# Reshaping a minibinder against chorismate mutase

The surface this binder covered on chorismate mutase was mostly helical: a strip of small and nonpolar side chains, bordered by charged ones and ending at a short loop. The binder, a miniprotein of 80 residues, lay against it with its first and third helices.

Target sequence: MTSAPTPPKAKHCETMADVRREIDRLDRELVRLMAERLRYIEEAARVKQDRGTVRDEARIEDVVAKVLAEAGKVNLAPEVAEPVWRLLIERSIAHEYVKFDANKSAAE

Starting binder: SNEEDRRYRRFVRALARTLRRLLSAILRQFGAAAARQVDELRQAVQRIVDSGLSYKDKFANLEKLSDEISDYASALQARQ

Predicted structure:
Amino acid sequence: MTSAPTPPKAKHCETMADVRREIDRLDRELVRLMAERLRYIEEAARVKQDRGTVRDEARIEDVVAKVLAEAGKVNLAPEVAEPVWRLLIERSIAHEYVKFDANKSAAE
Amino acid sequence: SNEEDRRYRRFVRALARTLRRLLSAILRQFGAAAARQVDELRQAVQRIVDSGLSYKDKFANLEKLSDEISDYASALQARQ
């Protein structure tokens, strides 16, 4: 029997120093994951042939839908998940344009 | 519980809105070739939202529909 994922829970913390220590640890993990995600954005910039395909409105909404589905399973509030991912996507698209243009210049 | 129900209601509203935006983006990108299927999928979103299901079950059904719409978008792109 496969069970649905259980939303993560915080360790019991005695002090605000304990809370901040755990948040700082998680932020380091999140930054590493975001960096890996950004490397695949750079791969997308390399693979795409047409600058017009860098921004794909259907793909943006598809990613947000997948994020909201996952957020519901792990109880990440949608008012946190959605605006954070929409901003991340916008910054990723901006980065992808820069890398796309740099790749084209190098190949010329 | 009332807290769980309120939680899923928020997810249902956010996901349904996002799926409507996704379907509109598909229609803009693929035009007439997608029009009939987009209309059917829009109706499917609305039927789930308007159903008598609990918000938890509405969310689960919207998640399944989200996967279907994602697969449809991918199939359209592969044919381009």

All the structures and shifts in binding that follow were computed, not measured.

At the start, the binder's Phe11, Ala14, Leu15 and Thr18 covered the strip from the target's Val64 to Pro78. Binder arginines 10, 17 and 21 formed salt bridges with target glutamates 79, 82 and 61, respectively. Each trial was compared with the baseline, the best design up to that point. Mutations always refer to the binder.

## 1. Position 46

Glutamate in place of Gln46 left predicted binding about the same. This site on the second helix made no lasting contact with the target in either form, so the new charge had no obvious partner. The baseline stayed.

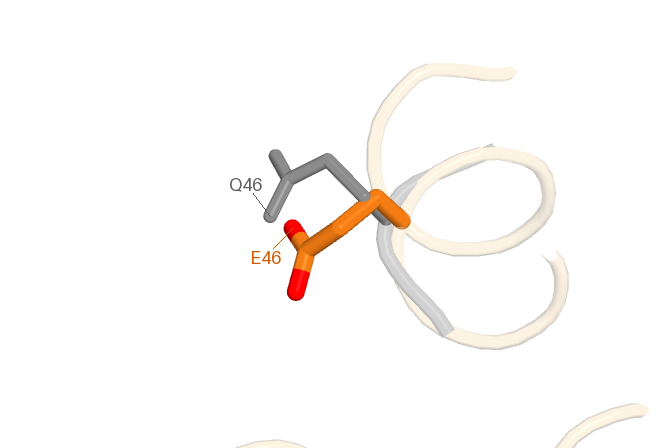
Glutamate in place of Gln46, with no target residue near enough to draw; close-ups show the old side chain in gray, the new in orange and target residues in blue. Throughout, dashed lines are the polar contacts of just the one model drawn; the text counts only contacts that most of the models share.

## 2. Position 18

Tyrosine in place of Thr18 made the design far less likely to bind, by the model. Threonine, on the first helix, had rested against the target's Val64 and Ala65, and the variant could not be placed reliably. A large ring probably did not fit where the helices met so closely. We kept threonine.

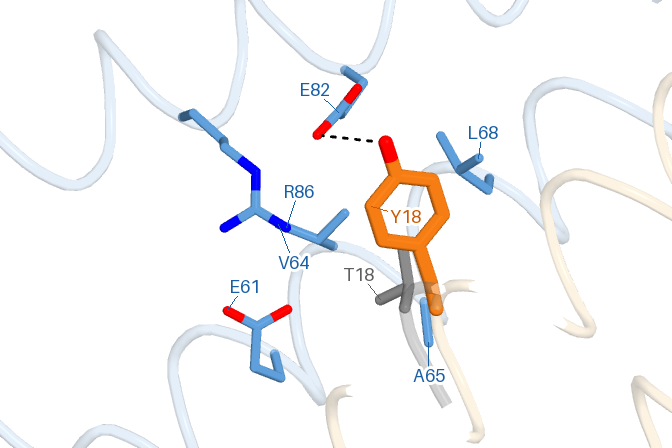
Tyrosine in place of Thr18, beside the target's Val64, Ala65 and Leu68.

## 3. Positions 8, 15 and 70

Valine in place of Tyr8, valine in place of Leu15 and glutamate in place of Ser70 were together predicted to diminish binding sharply. No convincing complex emerged. Tyr8 had only grazed the target's Gly72, Leu15 had sat on its Ala65, and Ser70, on the third helix, had hydrogen-bonded to its Asp62 and Lys66. Lost packing or an acid beside Asp62 could have been responsible. All three were dropped.

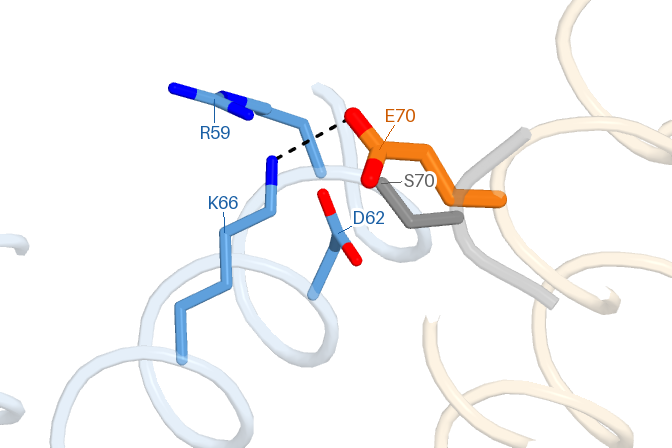
Glutamate in place of Ser70, near the target's Arg59, Asp62 and Lys66.

## 4. Position 30

With histidine in place of Phe30, the design was more likely to bind, by the model. Neither residue held a steady contact with the target, but the binder's neighboring Gln29 gained a hydrogen bond to the target's Asp56. The effect may have been indirect, perhaps a small adjustment of the first helix. This became the baseline.

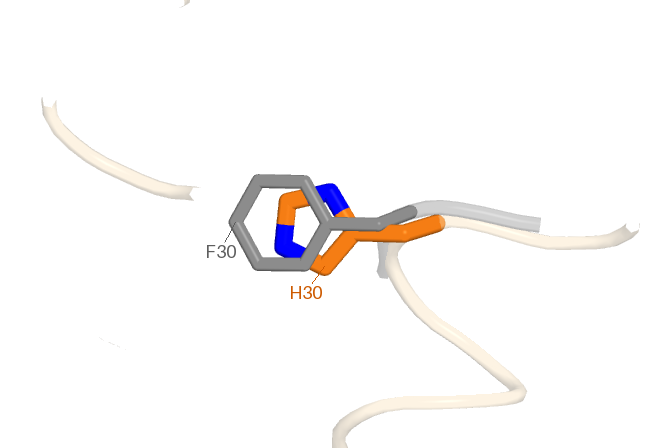
Histidine in place of Phe30, with no target residue close enough to show.

## 5. Positions 11, 18 and 73

Tyrosine in place of Phe11, isoleucine in place of Thr18 and tyrosine in place of Ala73 were jointly predicted to boost binding. Tyr11 still covered the target's Ala71, Gly72 and Pro78, and its hydroxyl allowed hydrogen bonds to the backbone of Ala71 and Leu76. Ile18 extended threonine's packing to the target's Leu68 and Glu82.

On the third helix, where alanine had made no steady contact, Tyr73 hydrogen-bonded to the target's Asp56 and lay against it, Ala58 and Arg59. The binder's Gln29 also reached the backbone of Ala58. No single mutation could take the credit, and all three entered the baseline.

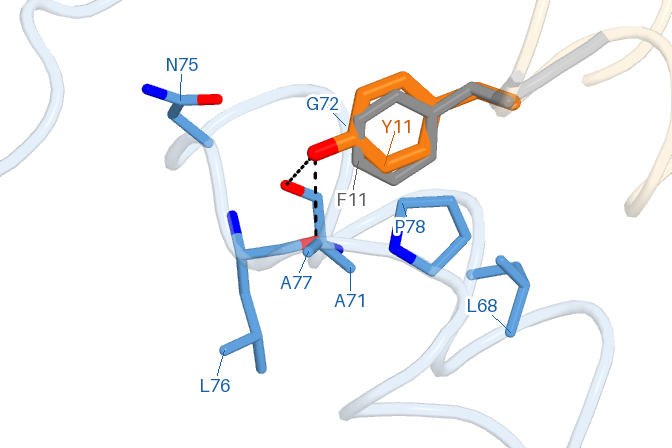
Tyrosine in place of Phe11, among the target's Ala71, Gly72, Leu76 and Pro78.

## 6. Positions 19, 25 and 29

Isoleucine in place of Leu19, leucine in place of Ala25 and phenylalanine in place of Gln29 left the design much less likely to bind, by the model. Its position on the target became uncertain. Leu19 had only brushed the target's Ala65, but Ala25 had nestled against its Glu57 and Ala58, where leucine may have been too big. Phenylalanine also could not make glutamine's hydrogen bonds. The baseline held.

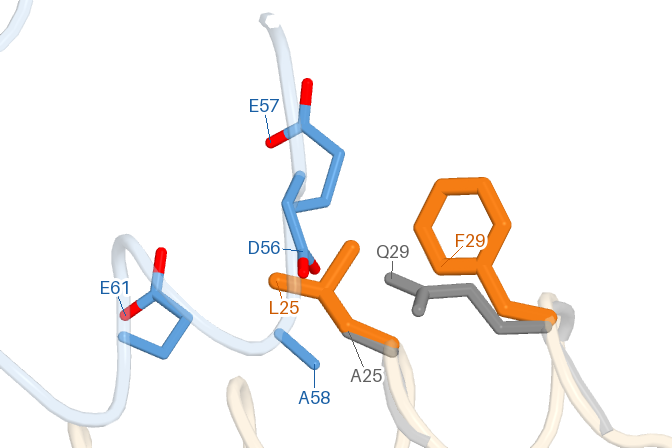
Leucine in place of Ala25 and phenylalanine in place of Gln29, laid onto the baseline's pose near the target's Asp56, Glu57 and Ala58.

## 7. Positions 17, 19 and 29

Tyrosine in place of Arg17, alanine in place of Leu19 and phenylalanine in place of Gln29 were predicted to diminish binding greatly. Again there was no dependable complex. The set removed the arginine that paired with the target's Glu82, along with the amide that bonded to its Asp56. Phe29 was a suspect shared with the previous trial, but position 19 had changed in both too. None was kept.

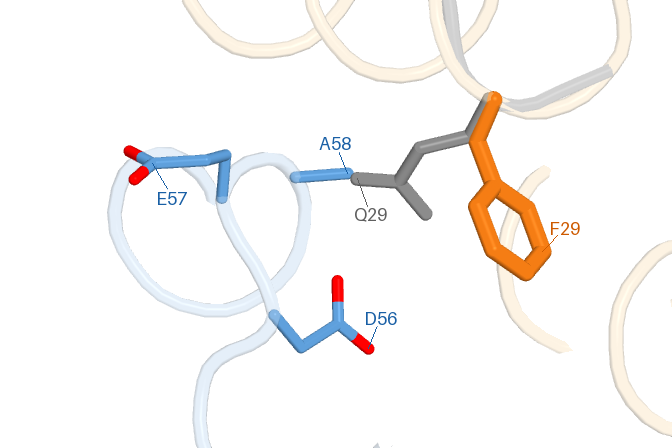
Phenylalanine in place of Gln29, overlaid on the baseline's pose beside the target's Asp56, Glu57 and Ala58.

## 8. Position 21

For tryptophan in place of Arg21, the prediction was greatly diminished binding. Arginine had formed a salt bridge with the target's Glu61, despite lying near the like charge of its Arg86. Tryptophan leaned on both but could form no salt bridge, and the binder's Gln29 lost its backbone bond to the target's Ala58. Bulk seemed a poor substitute for charge pairing, and arginine stayed.

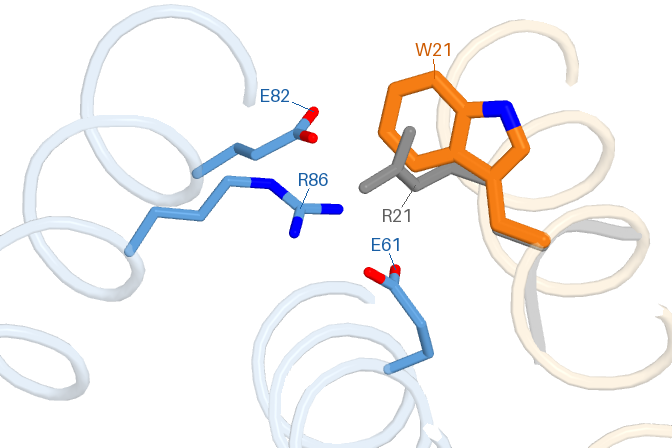
Tryptophan in place of Arg21, with the target's Glu61, Glu82 and Arg86.

## 9. Positions 11, 25 and 70

A design with leucine in place of Tyr11, asparagine in place of Ala25 and lysine in place of Ser70 was far less likely to bind, by the model. It had no trustworthy placement. Leucine lacked tyrosine's hydroxyl, asparagine may have crowded the target's Glu57 and Ala58, and lysine could have brought positive charge beside its Lys66. These causes could not be separated, and the baseline stood.

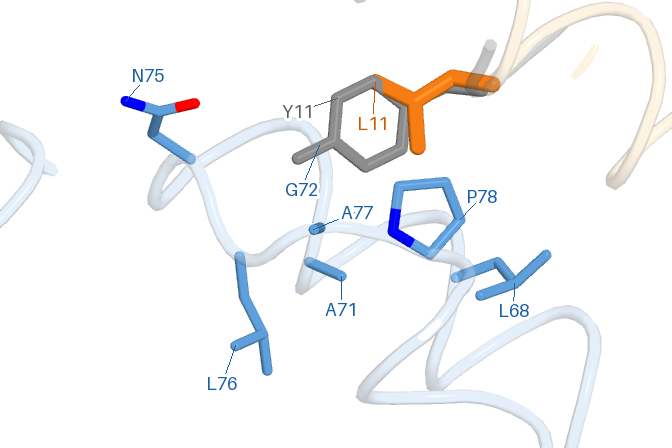
Leucine in place of Tyr11, near the target's Ala71, Gly72, Leu76 and Pro78.

## 10. Positions 18, 24 and 29

Threonine in place of Ile18, aspartate in place of Ser24 and arginine in place of Gln29 were predicted to diminish binding. Thr18 touched the target's Glu61 but gave up Leu68 and Glu82. Arg29 exchanged glutamine's hydrogen bonds for a salt bridge with the target's Asp56, while position 24 stayed clear of the interface. The new ion pair apparently did not make up for the losses, and the set was discarded.

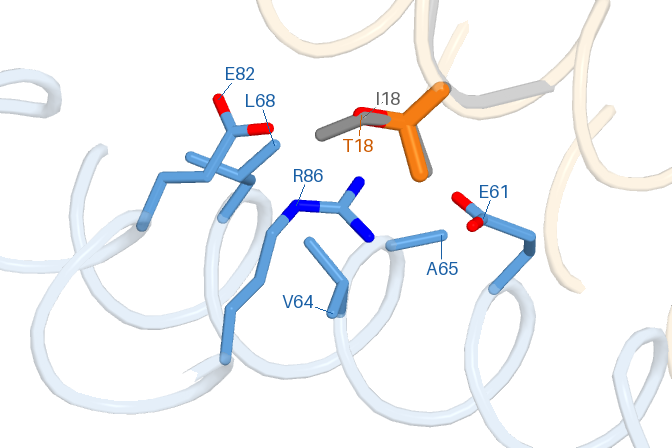
Threonine in place of Ile18, with the target's Glu61, Val64, Ala65, Leu68 and Glu82.

## 11. Position 21

Glutamate in place of Arg21 made binding less likely, by the model. The reversed charge paired with the target's Arg86 but sat against its acidic Glu61, and the binder's Gln29 lost its bond to the target's Asp56. Taken with the tryptophan result, this suggested that Glu61 was the more valuable partner. We kept arginine.

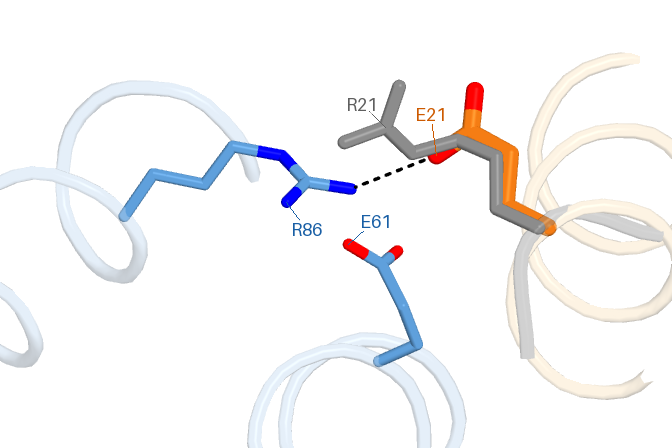
Glutamate in place of Arg21, near the target's Glu61 and Arg86.

## 12. Position 77

Glutamate in place of Gln77 made no real difference to predicted binding. Glutamine, on the third helix, had scarcely reached the target's Asp56. Glutamate put a like charge nearby, but this exposed edge seemed to tolerate it. The baseline was unchanged.

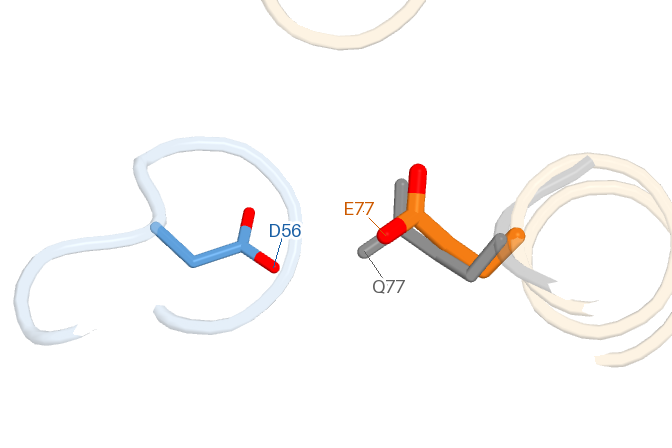
Glutamate in place of Gln77, near the target's Asp56.

## 13. Positions 29, 73 and 77

Glutamate in place of Gln29, arginine in place of Tyr73 and arginine in place of Gln77 brought a steep fall in predicted binding. Both arginines formed salt bridges with the target's Asp56. However, Glu29 traded glutamine's hydrogen bonds for a like charge near that aspartate, and Arg73 retained only the target's Ala58 from tyrosine's packing. As in trial 10, ion pairs with Asp56 did not rescue the combination, which was dropped.

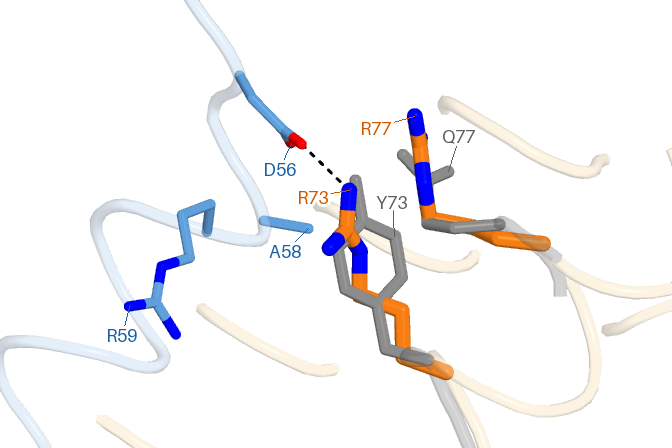
Arginine in place of Tyr73 and arginine in place of Gln77, with the target's Asp56, Ala58 and Arg59.

## 14. Position 63

Tyrosine in place of Glu63 was predicted to diminish binding. Glutamate, on the third helix, had rested on the target's Ala69 and formed a salt bridge with its Lys73. Tyrosine touched both and hydrogen-bonded to the lysine, but a neutral hydroxyl was probably a weaker partner than a carboxylate. The binder's Ala14 and Tyr73 also lost some packing. Glutamate remained.

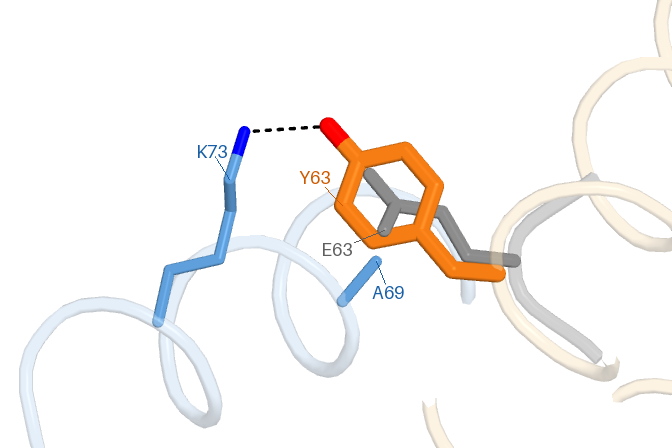
Tyrosine in place of Glu63, beside the target's Ala69 and Lys73.

## 15. Position 22

Tyrosine in place of Leu22 made the design more likely to bind, by the model. It preserved leucine's packing on the target's Ala58, Glu61 and Asp62 and added a hydrogen bond to Asp62. The binder's Gln29 gained a bond to the backbone of the target's Glu57, though Ser70 lost its bond to Lys66. A ring with a polar tip seemed to suit this acidic patch, and it joined the baseline.

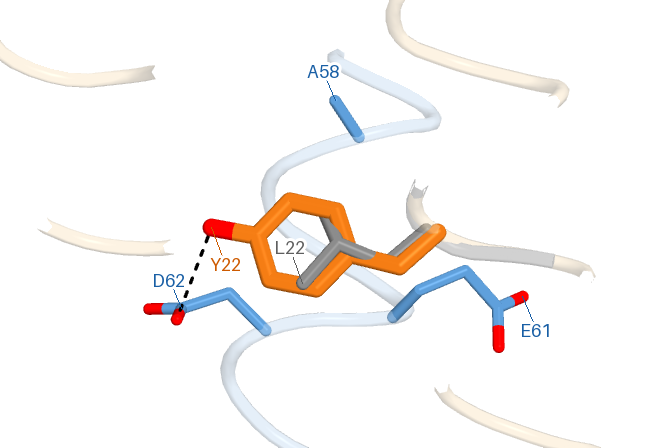
Tyrosine in place of Leu22, with the target's Ala58, Glu61 and Asp62.

## 16. Position 22

With glutamine in place of Tyr22, predicted binding diminished. Glutamine still hydrogen-bonded to the target's Asp62 but no longer covered its Ala58, and the binder's Gln29 let go of the Glu57 backbone. Leucine had offered the packing and glutamine the hydrogen bond, so tyrosine probably benefited from supplying both. It stayed.

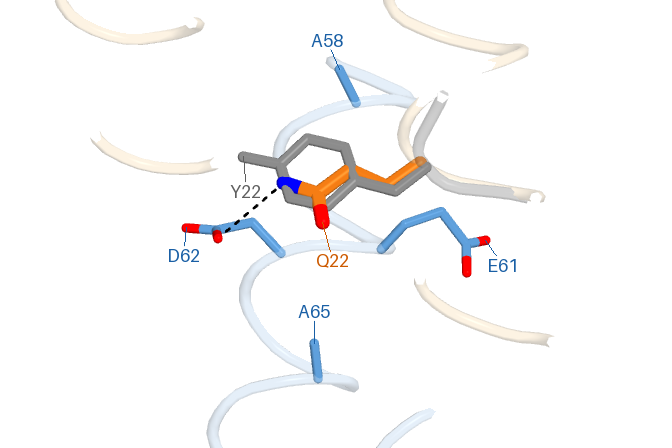
Glutamine in place of Tyr22, near the target's Ala58, Glu61 and Asp62.

## 17. Position 18

Methionine in place of Ile18 made binding much less likely, by the model. It touched the same target residues as isoleucine, so those contacts alone did not explain the drop. Farther along the helix, the binder's Tyr11 lost its backbone bonds to the target's Ala71 and Leu76 and bonded to Asn75 instead. Given the earlier tyrosine result at 18, this site may have needed a compact, branched side chain to seat the helix. We kept isoleucine.

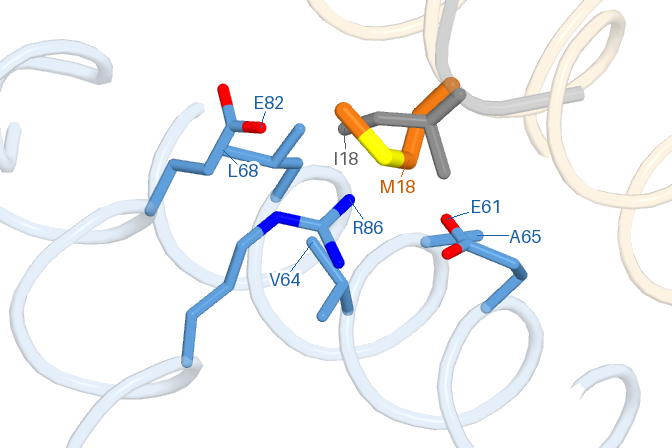
Methionine in place of Ile18, with the target's Val64, Ala65, Leu68 and Glu82.

## 18. Position 11

Valine in place of Tyr11 left the design about as likely to bind, by the model. Valine touched only the target's Gly72 and made no hydrogen bonds. The binder's Ala14 moved from the target's Leu68 to Pro78, Phe59 picked up the target's Lys73, and Ile18 lost Glu82. This resettling may have compensated, but tyrosine's bonds looked dispensable, which also cautioned against blaming their loss for trials 9 and 17. The baseline stayed.

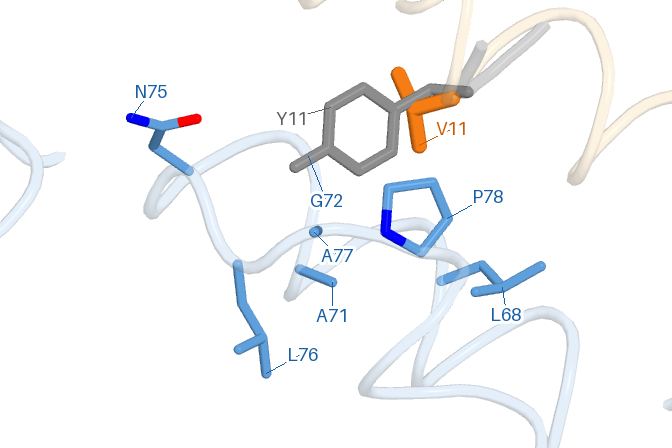
Valine in place of Tyr11, near the target's Ala71, Gly72, Leu76 and Pro78.

## What this target wants from a binder

The best design came from trial 15 and carried Tyr11, Ile18, Tyr22, His30 and Tyr73. It had a confidently modelled interface and was far more likely to bind than the starting design, by the model.

Final binder: SNEEDRRYRRYVRALARILRRYLSAILRQHGAAAARQVDELRQAVQRIVDSGLSYKDKFANLEKLSDEISDYYSALQARQ

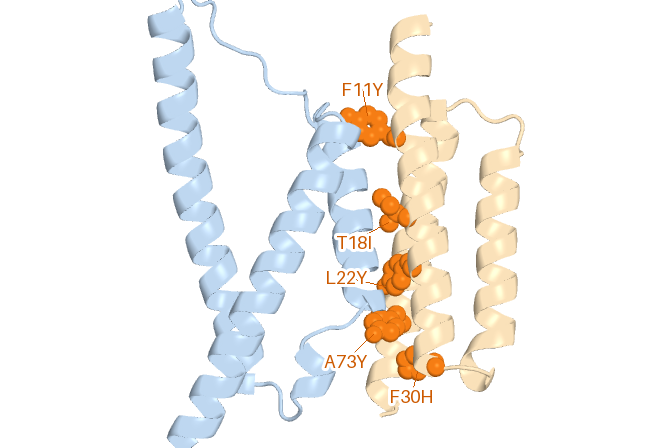
The final complex, with the target in pale blue, the binder in pale orange and side chains that differ from the start as orange spheres.

The predictions favored a close nonpolar fit along the first helix, with compact, branched isoleucine at binder position 18 over the target's Val64, Ala65 and Leu68. At 22 they favored tyrosine, which both packed and hydrogen-bonded to the target's Asp62. Around the rim they favored complementary charges: binder Arg21 for the target's Glu61, and binder Glu63 for its Lys73.

Binder Ala25, Gln29, Ser70 and Tyr73 also looked worth keeping as small or hydrogen-bonding residues, although they were only changed in combinations. His30 helped without a direct contact, while positions 11, 46 and 77 tolerated the single mutations tried.

The predictions argued against long or bulky side chains at 18, against trading the salt bridges at 21 and 63 for aromatic rings, and against reversing the charge at 21. Combinations that gave up hydrogen bonds and packing for salt bridges to the target's Asp56 also fared poorly.